Fitting a nanobody to holo-[acyl-carrier-protein] synthase

A binder at this site on the holo-[acyl-carrier-protein] synthase of Thermotogota faced a mixed surface, where helices and loops set aliphatic and aromatic side chains beside charged ones. Covering the nonpolar groups releases water favorably, but covering their charged neighbors is costly unless they receive new polar partners. All structures and binding outcomes described here were computed, and none was measured.

The target sequence was: MSKIGIDIVDMERLTPQMIDRIRMRVFSKSEIAEMEALKNPRRRIEYFAGRFAAKEAFFKALGIGIFNTVLDQVEVLADETGRPYLRVSEAVRSAYIGEYASCSVSISHDGSYAVAVVLLEK

The starting nanobody, of 122 residues, was: QVQLQESGGGSVQPGGSLTLSCAASGYTYSIYTMGWFRQAPGKENEGVAAINTDTGDTTYADSVKGRFTISRDNAKDTVYLRMNSLKPEDTAIYYCASVLGRSFTPRDAAYWGQGTQVTVSS

The predicted pose of the binder on its target:
């Protein structure tokens, strides 16, 4: 059976100071590098919000309780065409994903909102 | 910025009750989930209870379910933790915290209070 998770982030809840407080704990080095390569501050906030929503959607799809998530162990990176894809640690894959063959993600922005959906398929 | 101020800690006998409160100030629209961690002597921080500030949905650690109740006063940006049937194992420093999304872990918390001591002893 496939599993789906969705999450939405209102970027008006985000401030640069708040992002600075948590980004190193929530994002991997690779994600930080992608975010910092964006020169436009608005694009950095959109990156943060979209990837944060995607990580939350991922753990929702797996049914992992809010006290047990490990947000920095699920990376949401851009491929050569700029499309987001998921990269999970070996620990997360073996502990939670099991027999799922693929993890897909899509991210959209409109107004102040970022929305992400994650699909797990066997 | 968000500031969190806890109150209500103290000493009680086993079976007793205490109510903790946490008042949030500053840019409180940034708060998505608010709740409590606790740290017992020699142990890691653990999630105790959390509440979604928009929906009122609550989550509890298994160890406190049925004994503790988290609630929110919408008018005051204040969260309460009513602790009944207290046990010596509940002895800890209790920290109020807020996070950006649903995930409520010490690593993902954006803001922390100073902590309030709860001691349950014969």
């Amino acid at each position: 059976m496939s599993k789906i998770g969705i999450d939405i982030v209102d970027m008006e809840r985000l401030t640069p100071q708040m992002i600075d407080r948590i980004r190193m704990r929530v994002f991997s080095k690779s994600e930080i590098a992608e975010m910092e390569a964006l020169k436009n501050p608005r694009r950095r906030i959109e990156y943060f919000a979209g990837r944060f929503a995607a990580k939350e959607a991922f753990f929702k799809a797996l049914g992992i309780g809010i006290f047990n998530t490990v947000l920095d162990q699920v990376e949401v990176l851009a491929d050569e065409t700029g499309r987001p894809y998921l990269r999970v640690s070996e620990a997360v894959r073996s502990a939670y994903i099991g027999e799922y063959a693929s993890c897909s993600v899509s991210i959209s922005h409109d107004g102040s909102y970022a929305v992400a959906v994650v699909l797990l398929e066997k | 910025q968000v500031q969190l101020q806890e109150s209500g800690g103290g000493s009680v006998q086993p079976g007793g009750s205490l109510t903790l409160s946490c008042a949030a100030s500053g840019y409180t629209y940034s708060i998505y989930t608010m709740g409590w961690f606790r740290q017992a002597p020699g142990k890691e921080n653990e999630g105790v209870a959390a509440i979604n500030t928009d929906t009122g949905d609550t989550t509890y650690a298994d160890s406190v379910k049925g004994r503790f109740t988290i609630s929110r006063d919408n008018a005051k940006d204040t969260v309460y933790l009513r602790m009944n049937s207290l046990k010596p194992e509940d002895t800890a420093i209790y920290y109020c915290a807020s996070v950006l999304g649903r995930s409520f872990t010490p690593r993902d918390a954006a803001y922390w209070g100073q902590g309030t001591q709860v001691t349950v002893s014969s």

Residues were numbered sequentially along each chain, without an antibody numbering scheme. In the starting model, the binder's third complementarity-determining loop, CDR3, reached from target Met18 and Arg25 across to Glu56, Ile66 and Phe67. CDR1 lay near target Arg13, and CDR2 touched both regions. A script chose the mutations, and each variant was built on the best design so far.

The first variant carried A110V, at a CDR3 alanine that rested against target Met18 and hydrogen-bonded through its backbone to Arg21. The result was a tighter predicted binder than the starting design, and the mutation was kept. Valine touched target Met18, Arg21 and Ile22, although this model lacked the backbone bond and the contact of binder Asp108 with target Leu71. The added methyl groups probably covered the nonpolar helix face more fully.

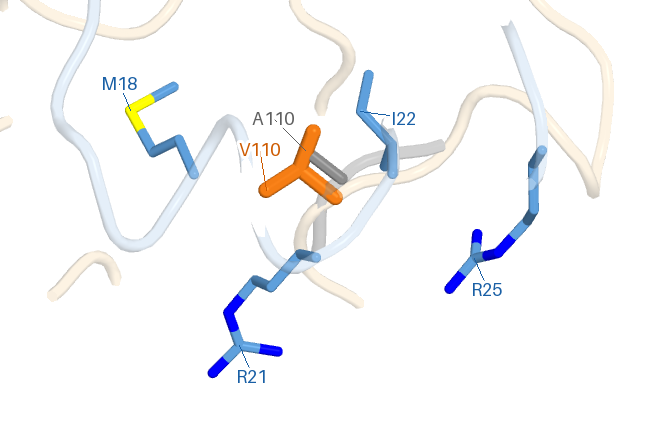
A110V is shown with target Met18, Arg21, Ile22 and Arg25, with the old side chain gray, the new one orange and target residues blue. In every panel, a dashed line is a polar contact in that particular model; only those that persist from model to model count as bonds in the text.

A109V altered the neighboring alanine, whose backbone hydrogen-bonded to target Arg25. This was predicted to be a better binder, and it became the best design so far. Valine made the same bond and found no new partner, so the contacts did not explain the gain.

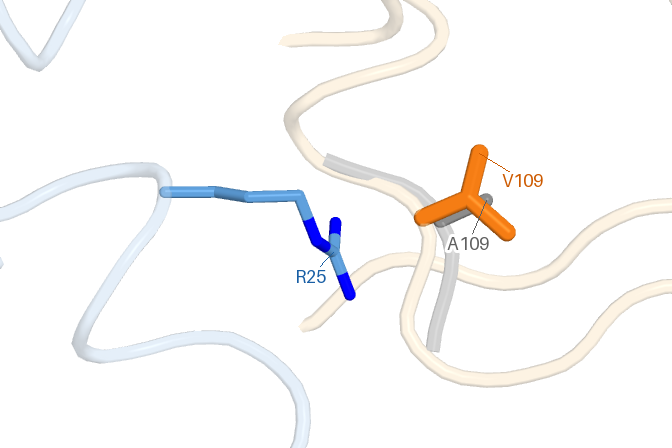
A109V is shown with target Arg25.

Y29R replaced a CDR1 tyrosine that had touched target Asp10, Glu12 and Arg13 at the start but now had no persistent contact. Predicted recognition of the target was about equal to that of the best design so far, and the variant was set aside. Arginine formed a salt bridge with target Glu12 and a backbone hydrogen bond to Arg13. The cost of desolvating the charges may have offset their attraction.

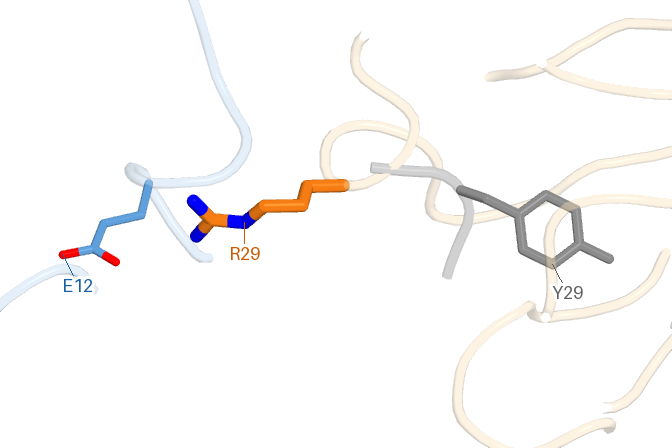
Y29R is shown with target Glu12, with the earlier binder superimposed on the new pose.

Y27A+S30T+L100I+V110T changed CDR1 and CDR3 together. Binder Tyr27 then had no stable partner, and Ser30 only grazed target Arg13. Binder Leu100 sat among target Leu14, Met18, Ile22, Phe48 and Phe52, while Val110 covered target Met18, Arg21 and Ile22. Carrying these mutations, the binder was impaired in predicted binding and was not retained. Ala27 found no partner, Thr30 met target Arg13 and Met18, and Ile100 preserved the leucine's contacts. Thr110 kept its backbone bond but packed only against target Met18. A hydroxyl on that nonpolar face may have been unfavorable, though its effect was not isolated.

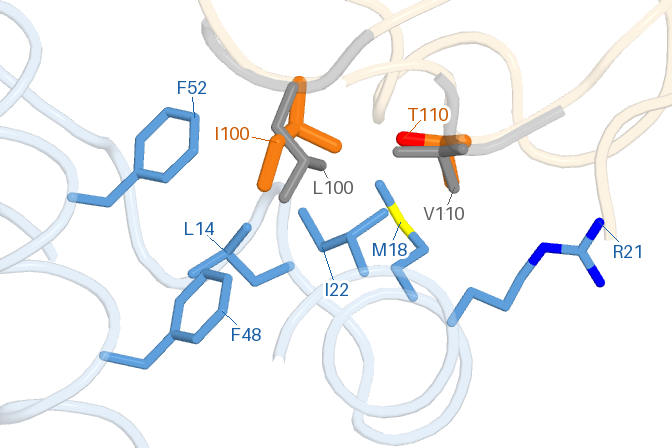
L100I+V110T is shown with target Leu14, Met18, Arg21, Ile22, Phe48 and Phe52.

F104I replaced a CDR3 phenylalanine that lay against target Ile66 and Phe67 and shared a main-chain hydrogen bond with Ile66. With isoleucine in place, the binder was expected to bind far worse, and phenylalanine stayed. The complex could not be modelled reliably. A short, branched side chain was perhaps a poor substitute for a broad ring against this target loop.

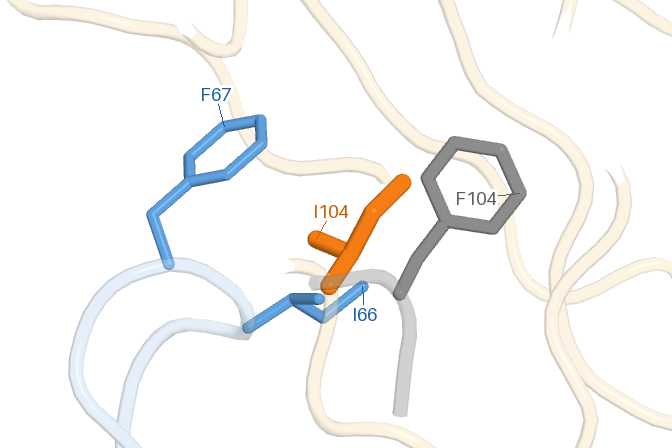
F104I is shown with target Ile66 and Phe67.

V109D put a carboxylate at the CDR3 position whose backbone bonded to target Arg25. The result was a much looser predicted binder, which was discarded. No dependable binding geometry emerged, so the cause remained uncertain. A second negative charge beside binder Asp108 may have disturbed the loop.

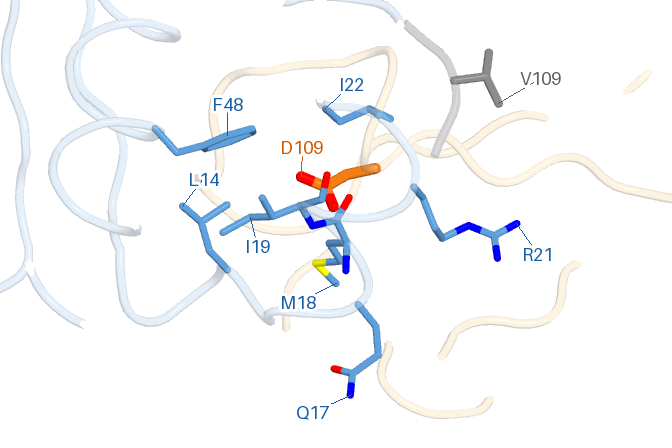
V109D is shown superimposed on the earlier design's pose, with target residues including Met18, Arg21 and Ile22.

Y111F removed the hydroxyl from a CDR3 tyrosine that leaned on target Met18 and Arg21. The prediction was of a far worse binder, and tyrosine was retained. Phenylalanine touched target Gln17 and Arg21. Elsewhere, binder Tyr32 gained contact with target Val9, and binder Ala50 lost target Phe67. These distant changes suggested a shifted pose, although no hydrogen bond to the target explained the hydroxyl's importance.

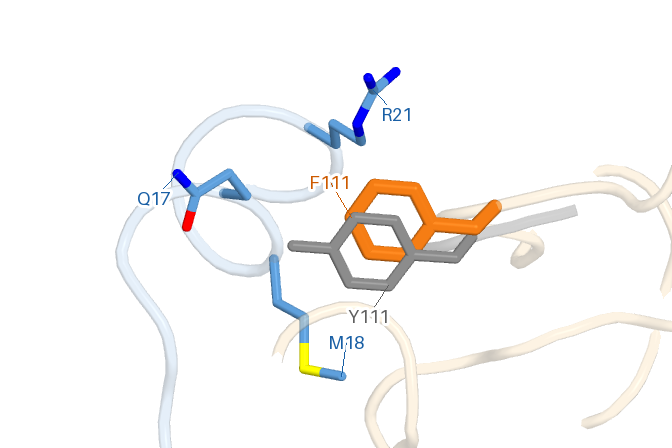
Y111F is shown with target Gln17, Met18 and Arg21.

D108E lengthened a CDR3 aspartate that only brushed target Ile22, Arg25, Val26, Thr69 and Leu71. Modelled recognition was essentially unchanged, and the mutation was not adopted. Glutamate packed against target Leu71, and binder Ser30 against target Arg13. The extra methylene apparently offered little while the charge remained without a target partner.

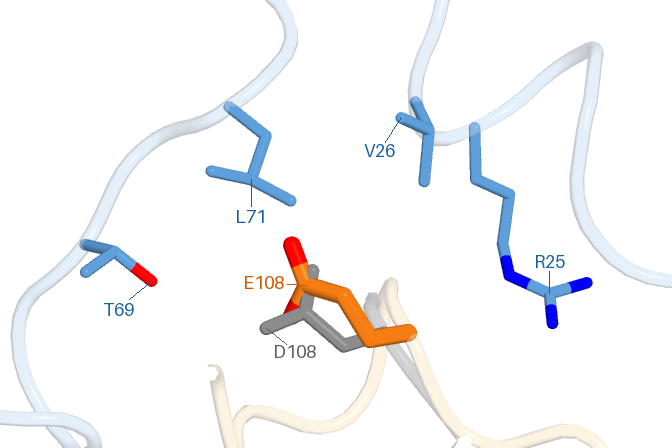
D108E is shown with target Arg25, Val26, Thr69 and Leu71.

S103K+F104M+D108Y+V109E lay entirely within CDR3. Binder Ser103 had hydrogen-bonded to target Glu56 and Thr69 and touched Leu71. Phe104 had covered target Ile66 and Phe67, Asp108 had made only glancing contacts, and Val109 had bonded to target Arg25. Carrying this set, the binder was severely impaired in predicted binding and was dropped. It could not be placed on the target with confidence. Loss of the serine's bonds may have contributed, but positions 104 and 109 had each already been sensitive alone.

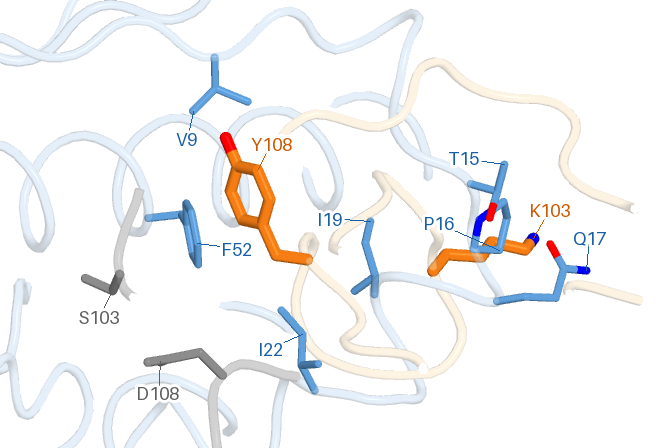
S103K+D108Y is shown superimposed on the earlier design's pose, with target residues including Thr15, Gln17, Ile22 and Phe52.

F104M alone exchanged the ring lying on target Ile66 and Phe67 for a flexible thioether. With methionine in place, the binder was expected to bind far worse, and it was not kept. Both packing partners and the main-chain bond survived. Together with F104I, this suggested that the loop favored a flat aromatic surface over hydrophobicity alone.

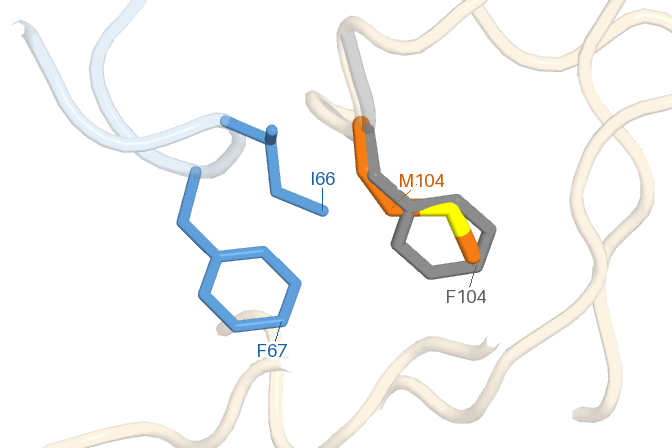
F104M is shown with target Ile66 and Phe67.

I31D introduced an acid at a CDR1 position in marginal contact with target Arg13. The result was a looser predicted binder, so isoleucine remained. Aspartate made no lasting contact, and binder Leu100 lost target Met18. Proximity to arginine had produced no salt bridge, and removing the isoleucine may have unsettled nearby packing.

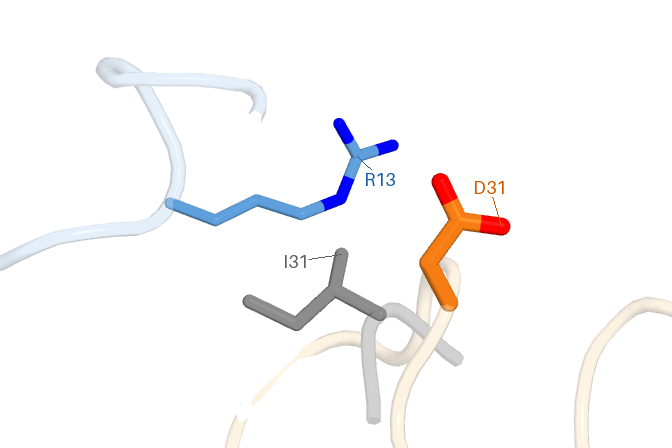
I31D is shown with target Arg13.

Y29R+L100I+R107K+D108T involved the binder's unengaged Tyr29, its Leu100 in the target's hydrophobic cluster, and its lightly touching Asp108. Binder Arg107 had paired with target Asp72 and bonded to Arg25 through both backbone and side chain. This was predicted to be a better binder, and all four mutations were carried forward. Arg29 made a backbone bond to target Arg13, Ile100 kept the cluster contacts, and Thr108 settled against target Leu71. Lys107 retained the salt bridge and packed against target Asp72, but lacked the side-chain bond to Arg25. Binder Val110 lost target Ile22. Replacing an acid beside a leucine with a neutral residue may have helped, but no single mutation could be credited.

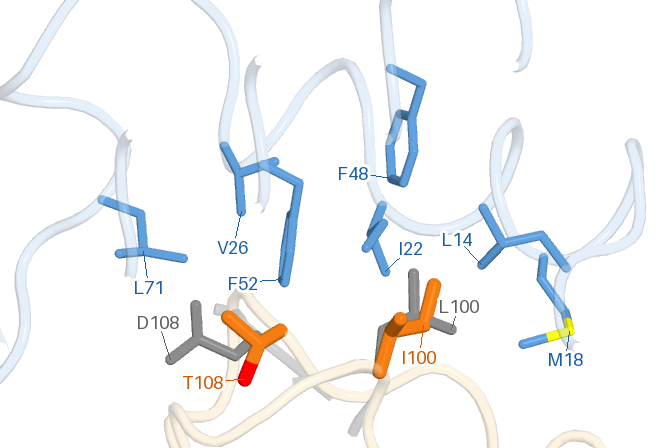
L100I+D108T is shown with target Leu14, Met18, Ile22, Val26, Phe48, Phe52 and Leu71.

D54E extended the CDR2 aspartate that formed a salt bridge with target Arg13. Predicted recognition about matched that of the best design so far, which stayed as it was. Glutamate kept the bridge and added packing, while binder Thr53 bonded to target Arg13 and binder Tyr32 touched target Leu14. Either acid seemed able to supply the charge.

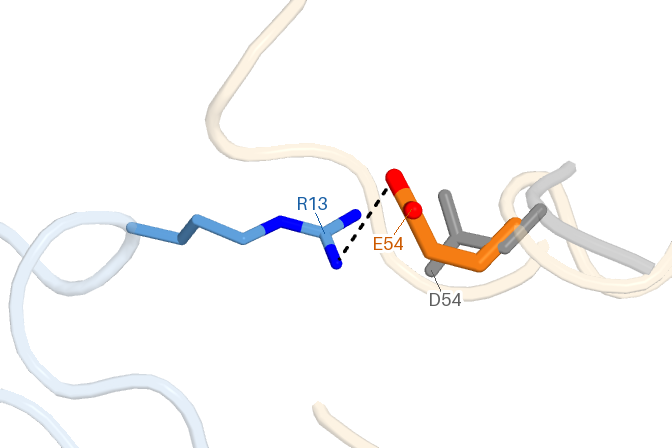
D54E is shown with target Arg13.

Y32L+T59S+F104I+V110I spanned all three loops. Binder Tyr32 had skimmed target Arg13, Thr59 and Phe104 had both rested on target Ile66 and Phe67, and Val110 had met target Met18 and Arg21. Carrying these mutations, the binder was greatly impaired in computed binding and was set aside. Leu32 packed against target Arg13, Ser59 and Ile104 kept their predecessors' partners, and Ile110 kept its packing but lost the backbone bond to target Arg21. F104I was the likeliest cause given its earlier result, though the others may have contributed.

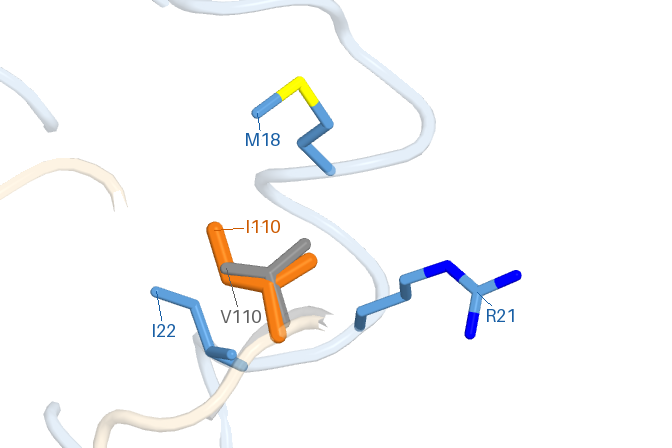
V110I is shown with target Met18, Arg21 and Ile22.

S30Y+D54E+R102Y+S103N changed binder Ser30, on target Met18, and Asp54, paired with target Arg13. Binder Arg102 had formed a salt bridge with target Glu56, bonded to the Ile64 backbone and touched Lys60 and Ile66, while binder Ser103 had bonded to target Glu56 and Thr69. With this set in place, the binder was expected to bind far worse, and it was rejected. Tyr30 gained contacts and Glu54 and Asn103 kept their polar bonds, but Tyr102 lost the salt bridge and the bond to target Ile64. Binder Tyr27 and Ala50 also disengaged, while Thr108 reached target Phe52. Loss of the arginine's interactions was a plausible but unisolated cause.

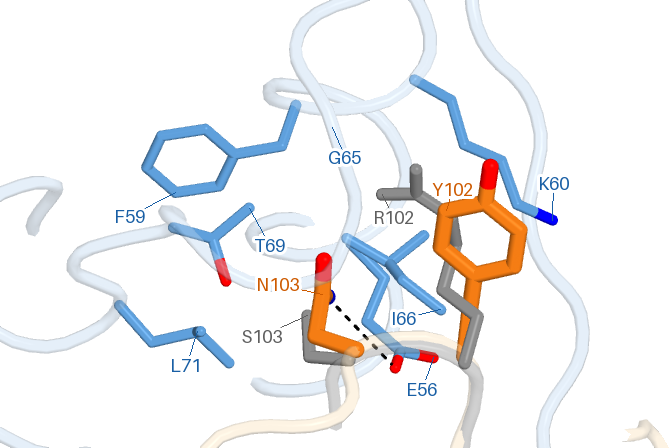
R102Y+S103N is shown with target residues including Glu56, Lys60, Ile64, Ile66 and Thr69.

The best design overall carried Y29R+L100I+R107K+D108T+A109V+V110 in place of the original residues, the last of these arising from A110V. It was predicted to bind far better than the starting nanobody, with a confidently modelled interface.

Its sequence was: QVQLQESGGGSVQPGGSLTLSCAASGYTRSIYTMGWFRQAPGKENEGVAAINTDTGDTTYADSVKGRFTISRDNAKDTVYLRMNSLKPEDTAIYYCASVIGRSFTPKTVVYWGQGTQVTVSS

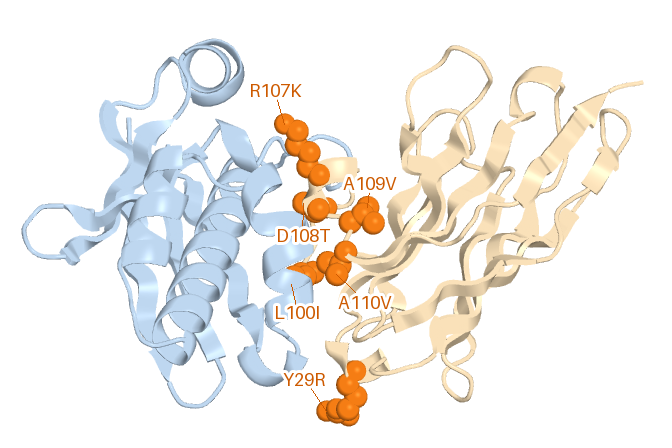
The final complex is shown with the target pale blue, the binder pale orange and the side chains that differ from the start as orange spheres.

The predictions favored an interface carried mainly by CDR3. Its nonpolar positions suited leucine or isoleucine at 100 in the target's hydrophobic cluster, phenylalanine at 104 against target Ile66 and Phe67, valines at 109 and 110, and tyrosine at 111 beside target Arg21. The best design's polar contacts included Arg102 and Ser103 with target Glu56, a positive charge at 107 with target Asp72, and backbone bonds to target Arg25, while neutral Thr108 lay against target Leu71. Those side chains were not shown individually to be required. In CDR2, either acid at 54 served target Arg13. The predictions disfavored isoleucine or methionine at 104, removal of the hydroxyl at 111, and aspartate at 31 or 109, even with a target arginine close by.